The target is segregation and condensation protein B from Halobacteroidaceae. Its site is a largely helical surface that combines nonpolar and charged side chains and is bordered by loops.

Target sequence: MNKQEAKAAVEALLFMATDSLAVKDIKEVTNLTTTEVNQILTQLKEDYQAVDKGIKLVQVNQGFQFQTKSEYRSFIKAMHKPKEDNTLSQAALETLAIIAYKQPATRSEVEEIRGVNVEKALKTIQKRGLVEEKGRKDAIGRPIIYGTTDLFLEYMGLSSLDELPPPQEFNEVDDSEIEEELDNEPDA

Starting minibinder, 67 residues: SEEKLEEIRKAYRKAFKKAKKEFKKENGEDDDYDDEYDEDVEFTEEEAPILLQFFLKEFLAEFKALQ

Predicted starting complex, target first:
């Protein structure tokens, strides 16, 4: 497979993928080397930066995917307006943001922060693929733990969760850490 | 910790209000009279990530102020 054919094949794979594609996935289908795949991805990313391209190639945390450029969102909105409900309510956005910072989080933990029931909002953002079940907490009822997905990173235009504030800023302070601070003050 | 939760709730609501205000500013609409919280207001696929980015930025600022 020559260089032009390889680039076209990778482009076609990225076009047909419903989720981001990792380099390893592309390698397995194309039999290209890691170096060849990375070179092709770099070239595709540069090609799609041209002003006459309506889509861009972005790197999500674990792979690559095509997205529409933001300047054409109004055209995309107009096309989809009568066919599907791609809206998110304010409740869904608030719930999503809380999970992004508190993950791994249960429904109950999110509800405590929001102060209201989140069942509908959580169902919506799960259905949209923005959050997913990560397991179950060892607590009464063994509640489901939620966290964000790679699609959430794409939705935000982020490369990784590290571009958000650390999620543990919502966590309770460990008493042992407090004791270390107190040990710096002599007891009278 | 319940006092901390109330501060967090106030912070995220303030952050979202700021984000909506920035969005309305781009539309040139001056609608200060409608400050009522309405969780059923829907945002399009174009609007939602913009509002979410502003919200996360403002919420982080408020959350760090609580630390």
């Amino acid at each position: 497979m020559n260089k032009q054919e390889a680039k076209a094949a990778v482009e076609a794979l990225l076009f047909m993928a419903t989720d981001s594609l990792a380099v390893k996935d592309i390698k397995e289908v194309t039999n290209l080397t890691t170096t060849e795949v990375n070179q092709i991805l770099t070239q595709l990313k540069e090609d799609y930066q041209a002003v006459d391209k309506g889509i861009k190639l972005v790197q999500v945390n674990q792979g690559f995917q095509f997205q529409t450029k933001s300047e054409y969102r109004s055209f995309i909105k107009a096309m989809h307006k009568p066919k599907e409900d791609n809206t998110l309510s304010q409740a869904a956005l608030e719930t999503l943001a809380i999970i992004a910072y508190k993950q791994p989080a249960t429904r109950s933990e999110v509800e405590e922060i929001r102060g209201v029931n989140v069942e509908k909002a959580l169902k919506t953002i799960q259905k949209r693929g923005l959050v997913e079940e990560k397991g179950r907490k060892d607590a009464i009822g063994r509640p489901i733990i939620y966290g964000t997905t790679d699609l959430f990173l794409e939705y935000m235009g982020l490369s990784s969760l590290d571009e958000l504030p650390p999620p543990q800023e919502f966590n309770e302070v460990d008493d042992s850490e407090i004791e270390e601070e107190l040990d710096n003050e002599p007891d009278a | 910790s319940e006092e901390k939760l109330e501060e967090i709730r106030k912070a995220y609501r303030k952050a979202f209000k700021k984000a909506k205000k920035e969005f309305k500013k781009e539309n040139g609409e001056d609608d200060d009279y409608d400050d009522e919280y309405d969780e059923d207001v829907e945002f399009t696929e174009e609007e939602a990530p913009i509002l979410l980015q502003f919200f996360l930025k403002e919420f982080l600022a408020e959350f760090k102020a609580l630390q």

All structures and binding effects described here, however plausible, are computed and not measured. Replacements always refer to the binder.

Step 1 evaluates F54Y, adding a hydroxyl in helix 2. The starting design cannot be placed reliably on the target, so F54 has no assignable partners. The variant is predicted to bind about as strongly as the start, which remains the current lead. Its placement is also uncertain.

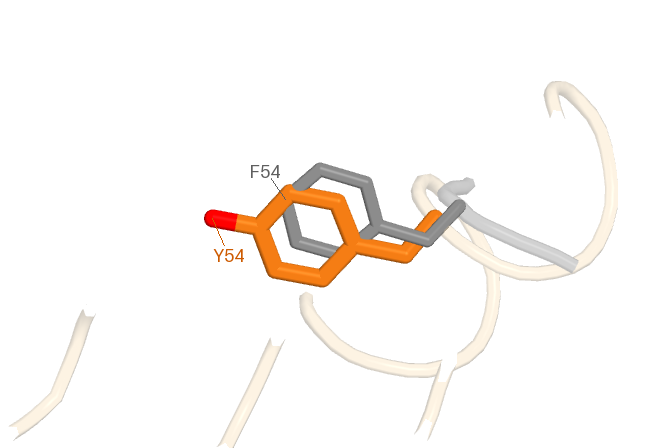
F54Y, with the old side chain gray and the new one orange; target residues, blue in close-ups, are too distant to appear here. In every panel, a dashed line is a polar contact in that particular model; the text goes by what most predictions agree on, which may be fewer bonds.

Step 2 makes A48S/L60A in helix 2, again without established contacts for the old residues. For this variant, the interface is predicted to bind better, and both replacements are kept. A defined pose emerges, with S48 grazing target L88, L93 and Y155, and A60 grazing target Y101, P165, P167 and F170. Shortening residue 60 may let the helix settle, although neither replacement is tested alone.

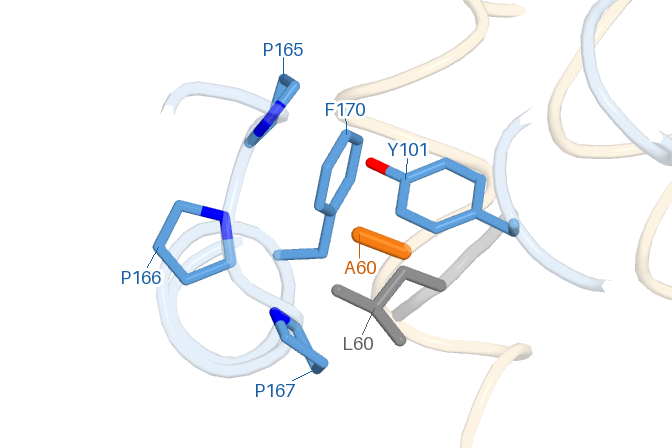
L60A beside target Y101, P165, P166, P167 and F170.

Step 3 is L52E/K57V. L52 rests against target L93, L96, A97 and M156, and K57 against target P165 and F170. Relative to the current lead, the pair greatly weakens the predicted association and is dropped. No reliable pose remains, plausibly because a carboxylate is costly to bury in a nonpolar patch, though K57V may contribute.

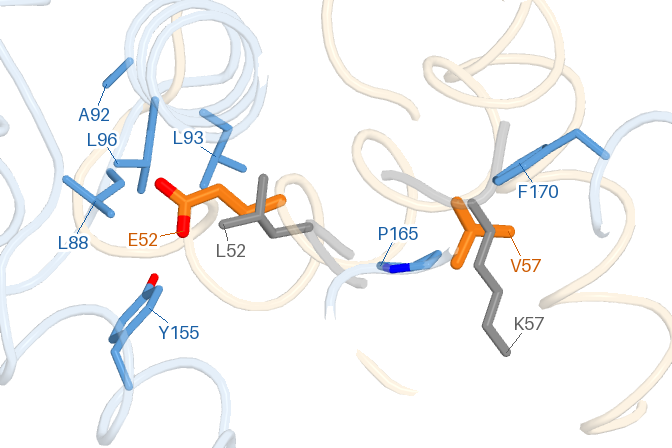
L52E/K57V overlaid on the earlier pose, near target L93, L96, Y155, P165 and F170.

Step 4 combines R13A/F55L/F59Y/L66E. R13 hydrogen-bonds to the backbone of target R114, F55 touches target A97, F59 meets target I98 and Y101, and L66 has no lasting partner. The predicted change in binding is negligible, and the current lead stands. L55 and Y59 retain the packing and E66 forms a salt bridge with target K102, but A13 loses contact, and binder Y12 and K20 lose hydrogen bonds to target E94 and Q90. Gains and losses may cancel.

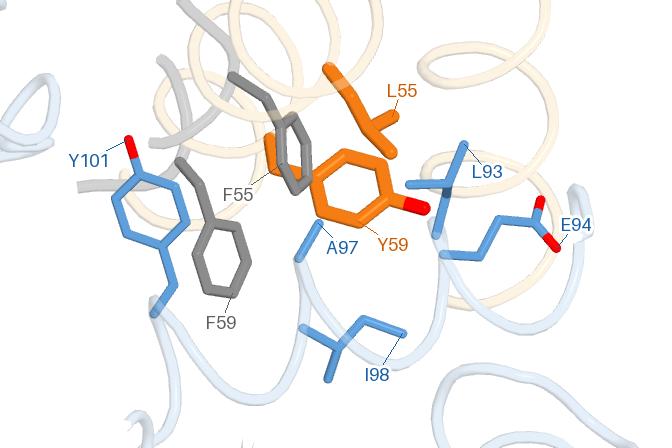
F55L and F59Y with target L93, E94, A97, I98 and Y101.

Step 5 introduces Y12F/E39D/E45R/S48D. Y12 hydrogen-bonds to target E94 and R114, while E39 pairs with the backbone of target A91 and forms a salt bridge with R114. E45 touches target N86, and S48 lies near target L93. The variant behaves in the model as a far poorer binder and is discarded. Its pose is unresolved; losing the tyrosine hydroxyl and placing a charge at 48 are both plausible causes.

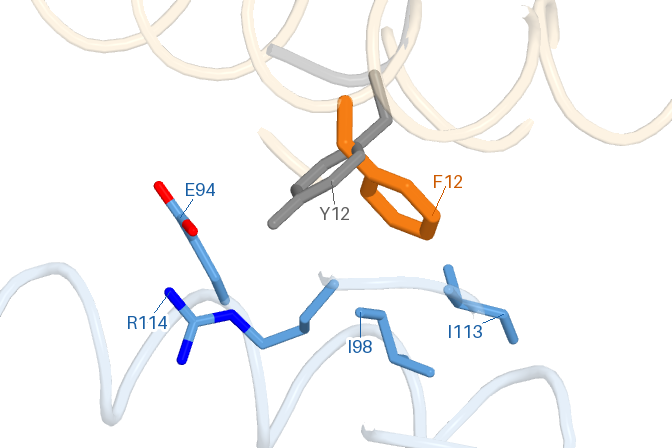
Y12F overlaid on the earlier pose, with target E94, I98, I113 and R114.

Step 6 evaluates S48L/A60Y, enlarging residues that lightly touch the target around Y155 and P165, respectively. This binder is predicted to bind far more weakly than the current lead and is rejected. It has no dependable placement, suggesting that at least one position lacks room for a large side chain.

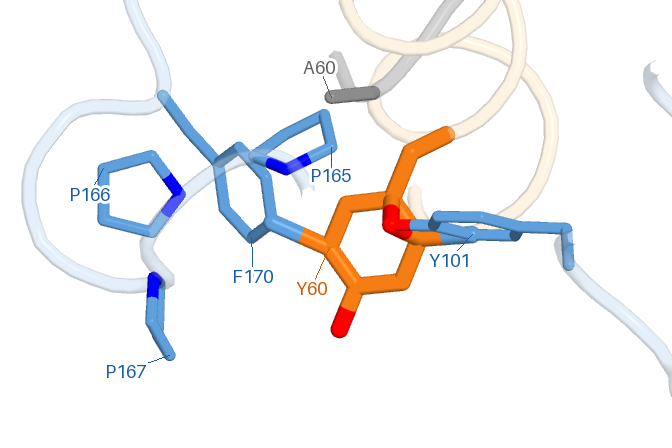
A60Y with target Y101, P165, P166, P167 and F170.

Step 7 makes E39P/K64A. E39, in the binder's loop, engages target A91 and R114, and K64 just reaches target P167. For this variant, the modelled interface binds better, making it the current lead. The pose shifts: P39 forms backbone hydrogen bonds with target Q90 and A91, and A64 meets target Q168. Proline may stiffen the loop enough to outweigh the lost salt bridge, but its share of the gain is unknown.

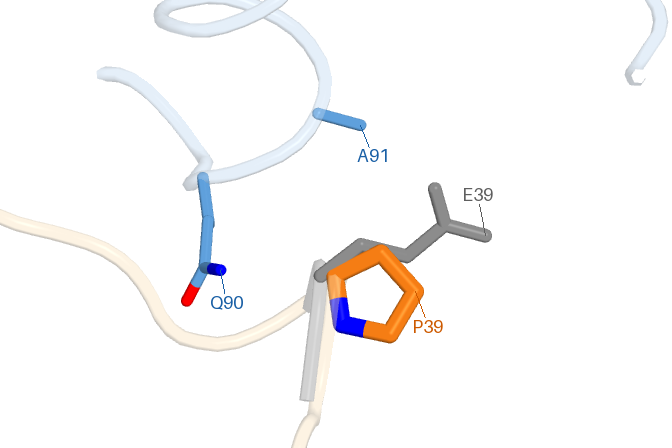
E39P beside target Q90 and A91.

Step 8 is V41A, at a loop residue whose backbone hydrogen-bonds to that of target Q90. Relative to the current lead, it leaves the predicted association essentially unaltered, and V41 stays. Alanine makes the same bond, as expected for a contact that needs no side chain.

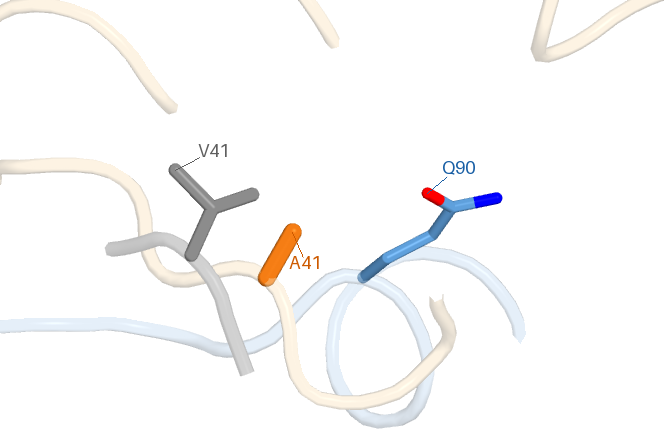
V41A beside target Q90.

Step 9 introduces F16L in helix 1, where the ring lies against target Q90, L93 and E94. The predicted change in binding is a large increase, and L16 is carried forward. Leucine touches only E94, while binder Y12 and Y37 regain hydrogen bonds, lost in step 7, to target E94 and R114, respectively. The smaller side chain probably gives this polar network room to form.

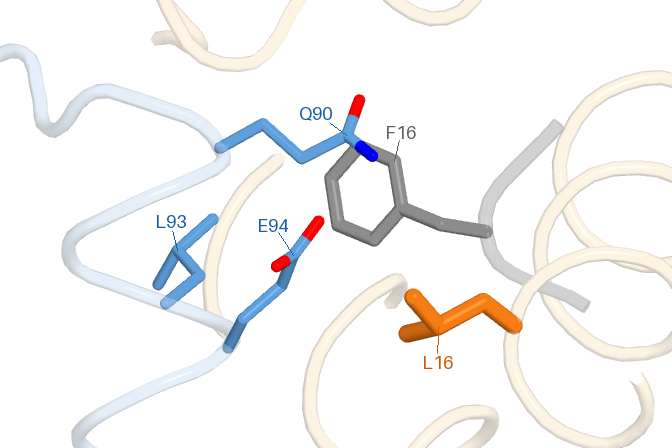
F16L with target Q90, L93 and E94.

Step 10 makes L56F in helix 2, where leucine sits among target A97, A100, Y101, L164 and P165. The variant is modelled as a severely compromised binder and is not kept. F56 retains those partners and also reaches target F152 and M156, so the contacts do not explain the loss. The ring may crowd the pocket.

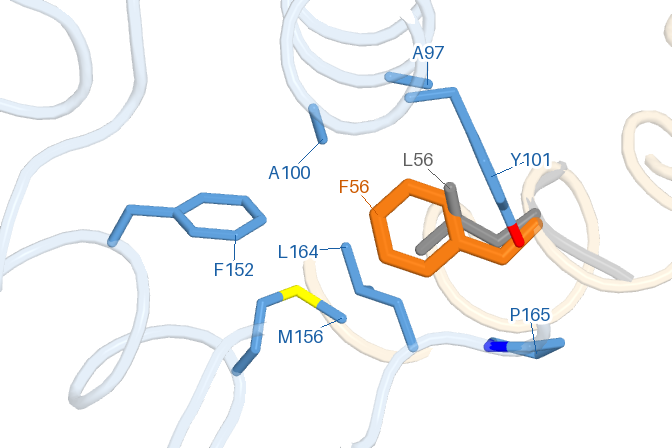
L56F among target A97, A100, Y101, F152, M156, L164 and P165.

Step 11 evaluates E42R/F43Y/E45H/L56I. E42 and E45 hydrogen-bond to target T87 and N86, respectively, F43 lies on target Q90 and L93, and L56 occupies the pocket just described. This binder is predicted to bind more strongly than the current lead and succeeds it. Y43 adds a hydrogen bond to Q90, and R42 adds one to the T87 backbone despite approaching the like charge of target R128. H45 makes only glancing contact, and I56 fits against target A97, A100 and L164. The added loop bonds may explain the gain, but no replacement is isolated.

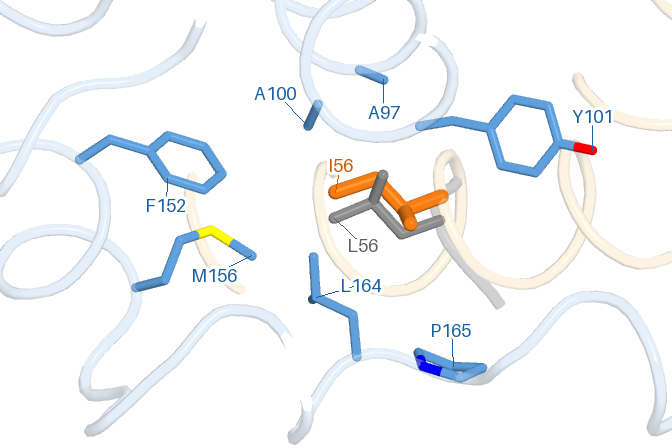
L56I among target A97, A100, Y101, F152, M156, L164 and P165.

Step 12 is K57L/E58F. K57 leans on target P165, whereas E58 has no persistent target contact. For this variant, the interface is predicted to bind far worse, and the pair is dropped. The pose becomes uncertain, which the old contacts scarcely explain; these charged residues may help define the helix's solvent-facing side.

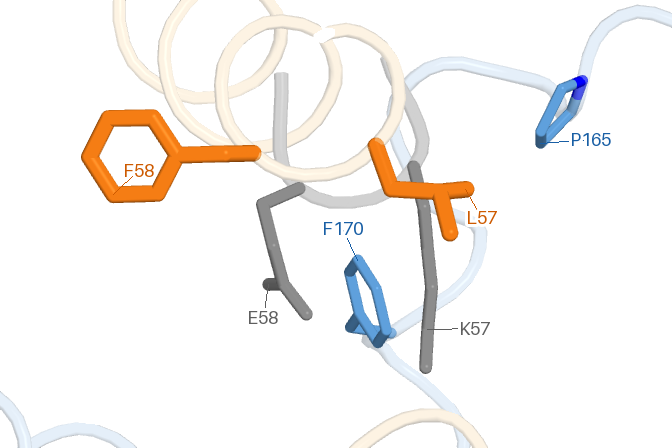
K57L/E58F with target P165 and F170.

Step 13 combines I56F/K57L, at residues touching target A97, A100 and L164, and target P165, respectively. Relative to the current lead, the computed association is much weaker, and neither replacement is retained. F56 reaches target L96, F152 and M156, L57 adds target F170, and in the shifted pose binder Y12 loses its hydrogen bonds to target E94 and R114. Together with step 10, this suggests that phenylalanine fits poorly at 56, although K57L may also cost.

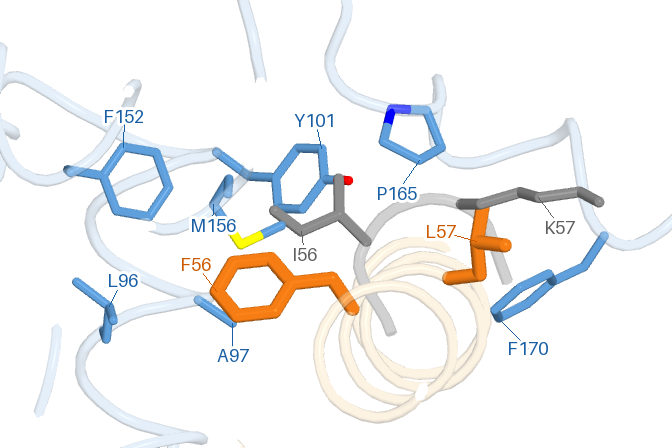
I56F/K57L with target L96, A97, Y101, F152, M156, P165 and F170.

Step 14 makes P39S/K57E. P39 pairs with the backbone of target Q90 and A91, and K57 contacts target P165. The predicted change in binding is a decrease, so the current lead stays. S39 disengages, E57 hardly reaches P165, and binder Y37 loses its bonds to target E94 and R114. A looser loop is one possible reason, the charge reversal another.

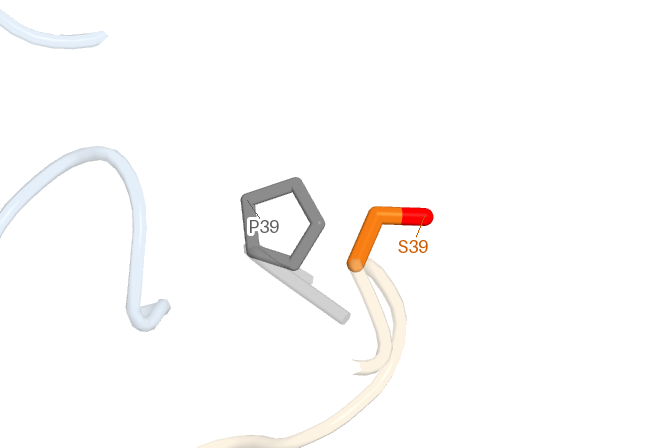
P39S, with no target residue near enough to be drawn.

Step 15 introduces K14R at a helix 1 position without stable target contact. The variant behaves in the model as equivalent to the current lead, and K14 stays. Arginine keeps the charge and likewise finds no steady partner, which probably accounts for the result.

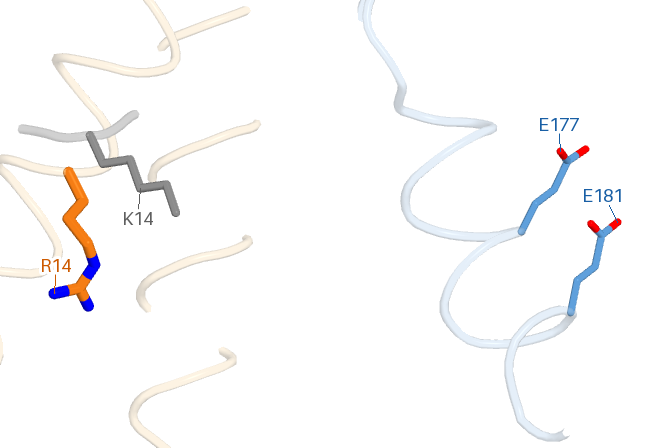
K14R with target E177 and E181.

Step 16 evaluates R9F/L51P/F55L/F59R. R9 hydrogen-bonds to the backbone of target E112, L51 grazes target L93, and F55 and F59 together cover target Q90, L93, E94, A97 and I98. This binder is predicted to bind far more weakly than the current lead and is discarded. It cannot be placed reliably. Proline may disrupt helix 2, and arginine at 59 would face nonpolar residues; F55L is a less likely cause, having been tolerated within step 4.

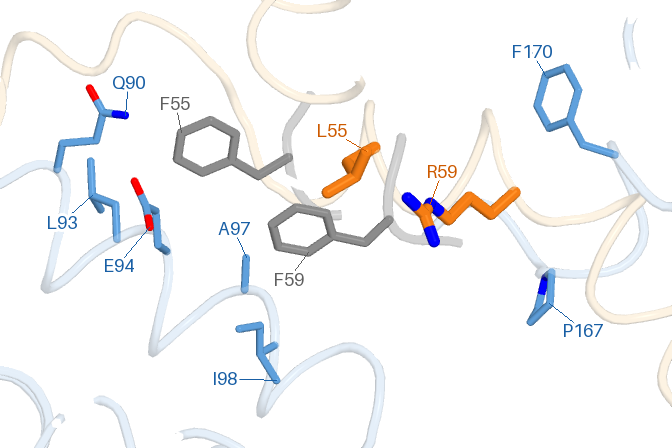
F55L and F59R overlaid on the earlier pose, near target Q90, L93, E94, A97 and I98.

The best design overall comes from step 11. It carries F16L/E39P/E42R/F43Y/E45H/A48S/L56I/L60A/K64A and is predicted to bind far better than the start, with a confidently modelled interface.

Final sequence: SEEKLEEIRKAYRKALKKAKKEFKKENGEDDDYDDEYDPDVRYTHEESPILLQFFIKEFAAEFAALQ

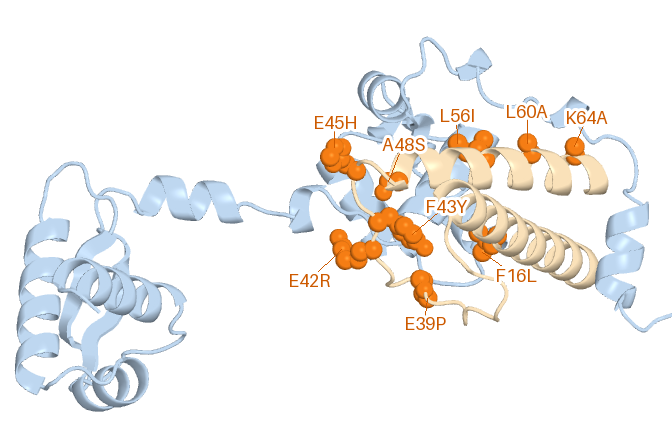
The final complex, with the target pale blue, the binder pale orange and side chains that differ from the start as orange spheres.

The predictions favor a nonpolar face on helix 2, with binder L52, F55, I56 and F59 covering target L93, L96, A97, I98, A100, M156 and L164. Position 56 suits leucine or isoleucine, and the best designs keep 48 and 60 small. Lysine appears preferable at 57, beside target P165: every variant replacing it fares worse, although none changes it alone.

At the polar part of the site, the predictions favor tyrosines at binder 12 and 37 to hydrogen-bond with target E94 and R114, and leucine at 16. The binder's loop follows target T87 to A91 largely through backbone hydrogen bonds, with proline at 39 and tyrosine at 43 belonging to favorable combinations. The clearest thing to avoid is phenylalanine at 16 or 56. Combined replacements also argue, less directly, against charge at 48, 52 or 59, bulk at 48 or 60, and proline at 51.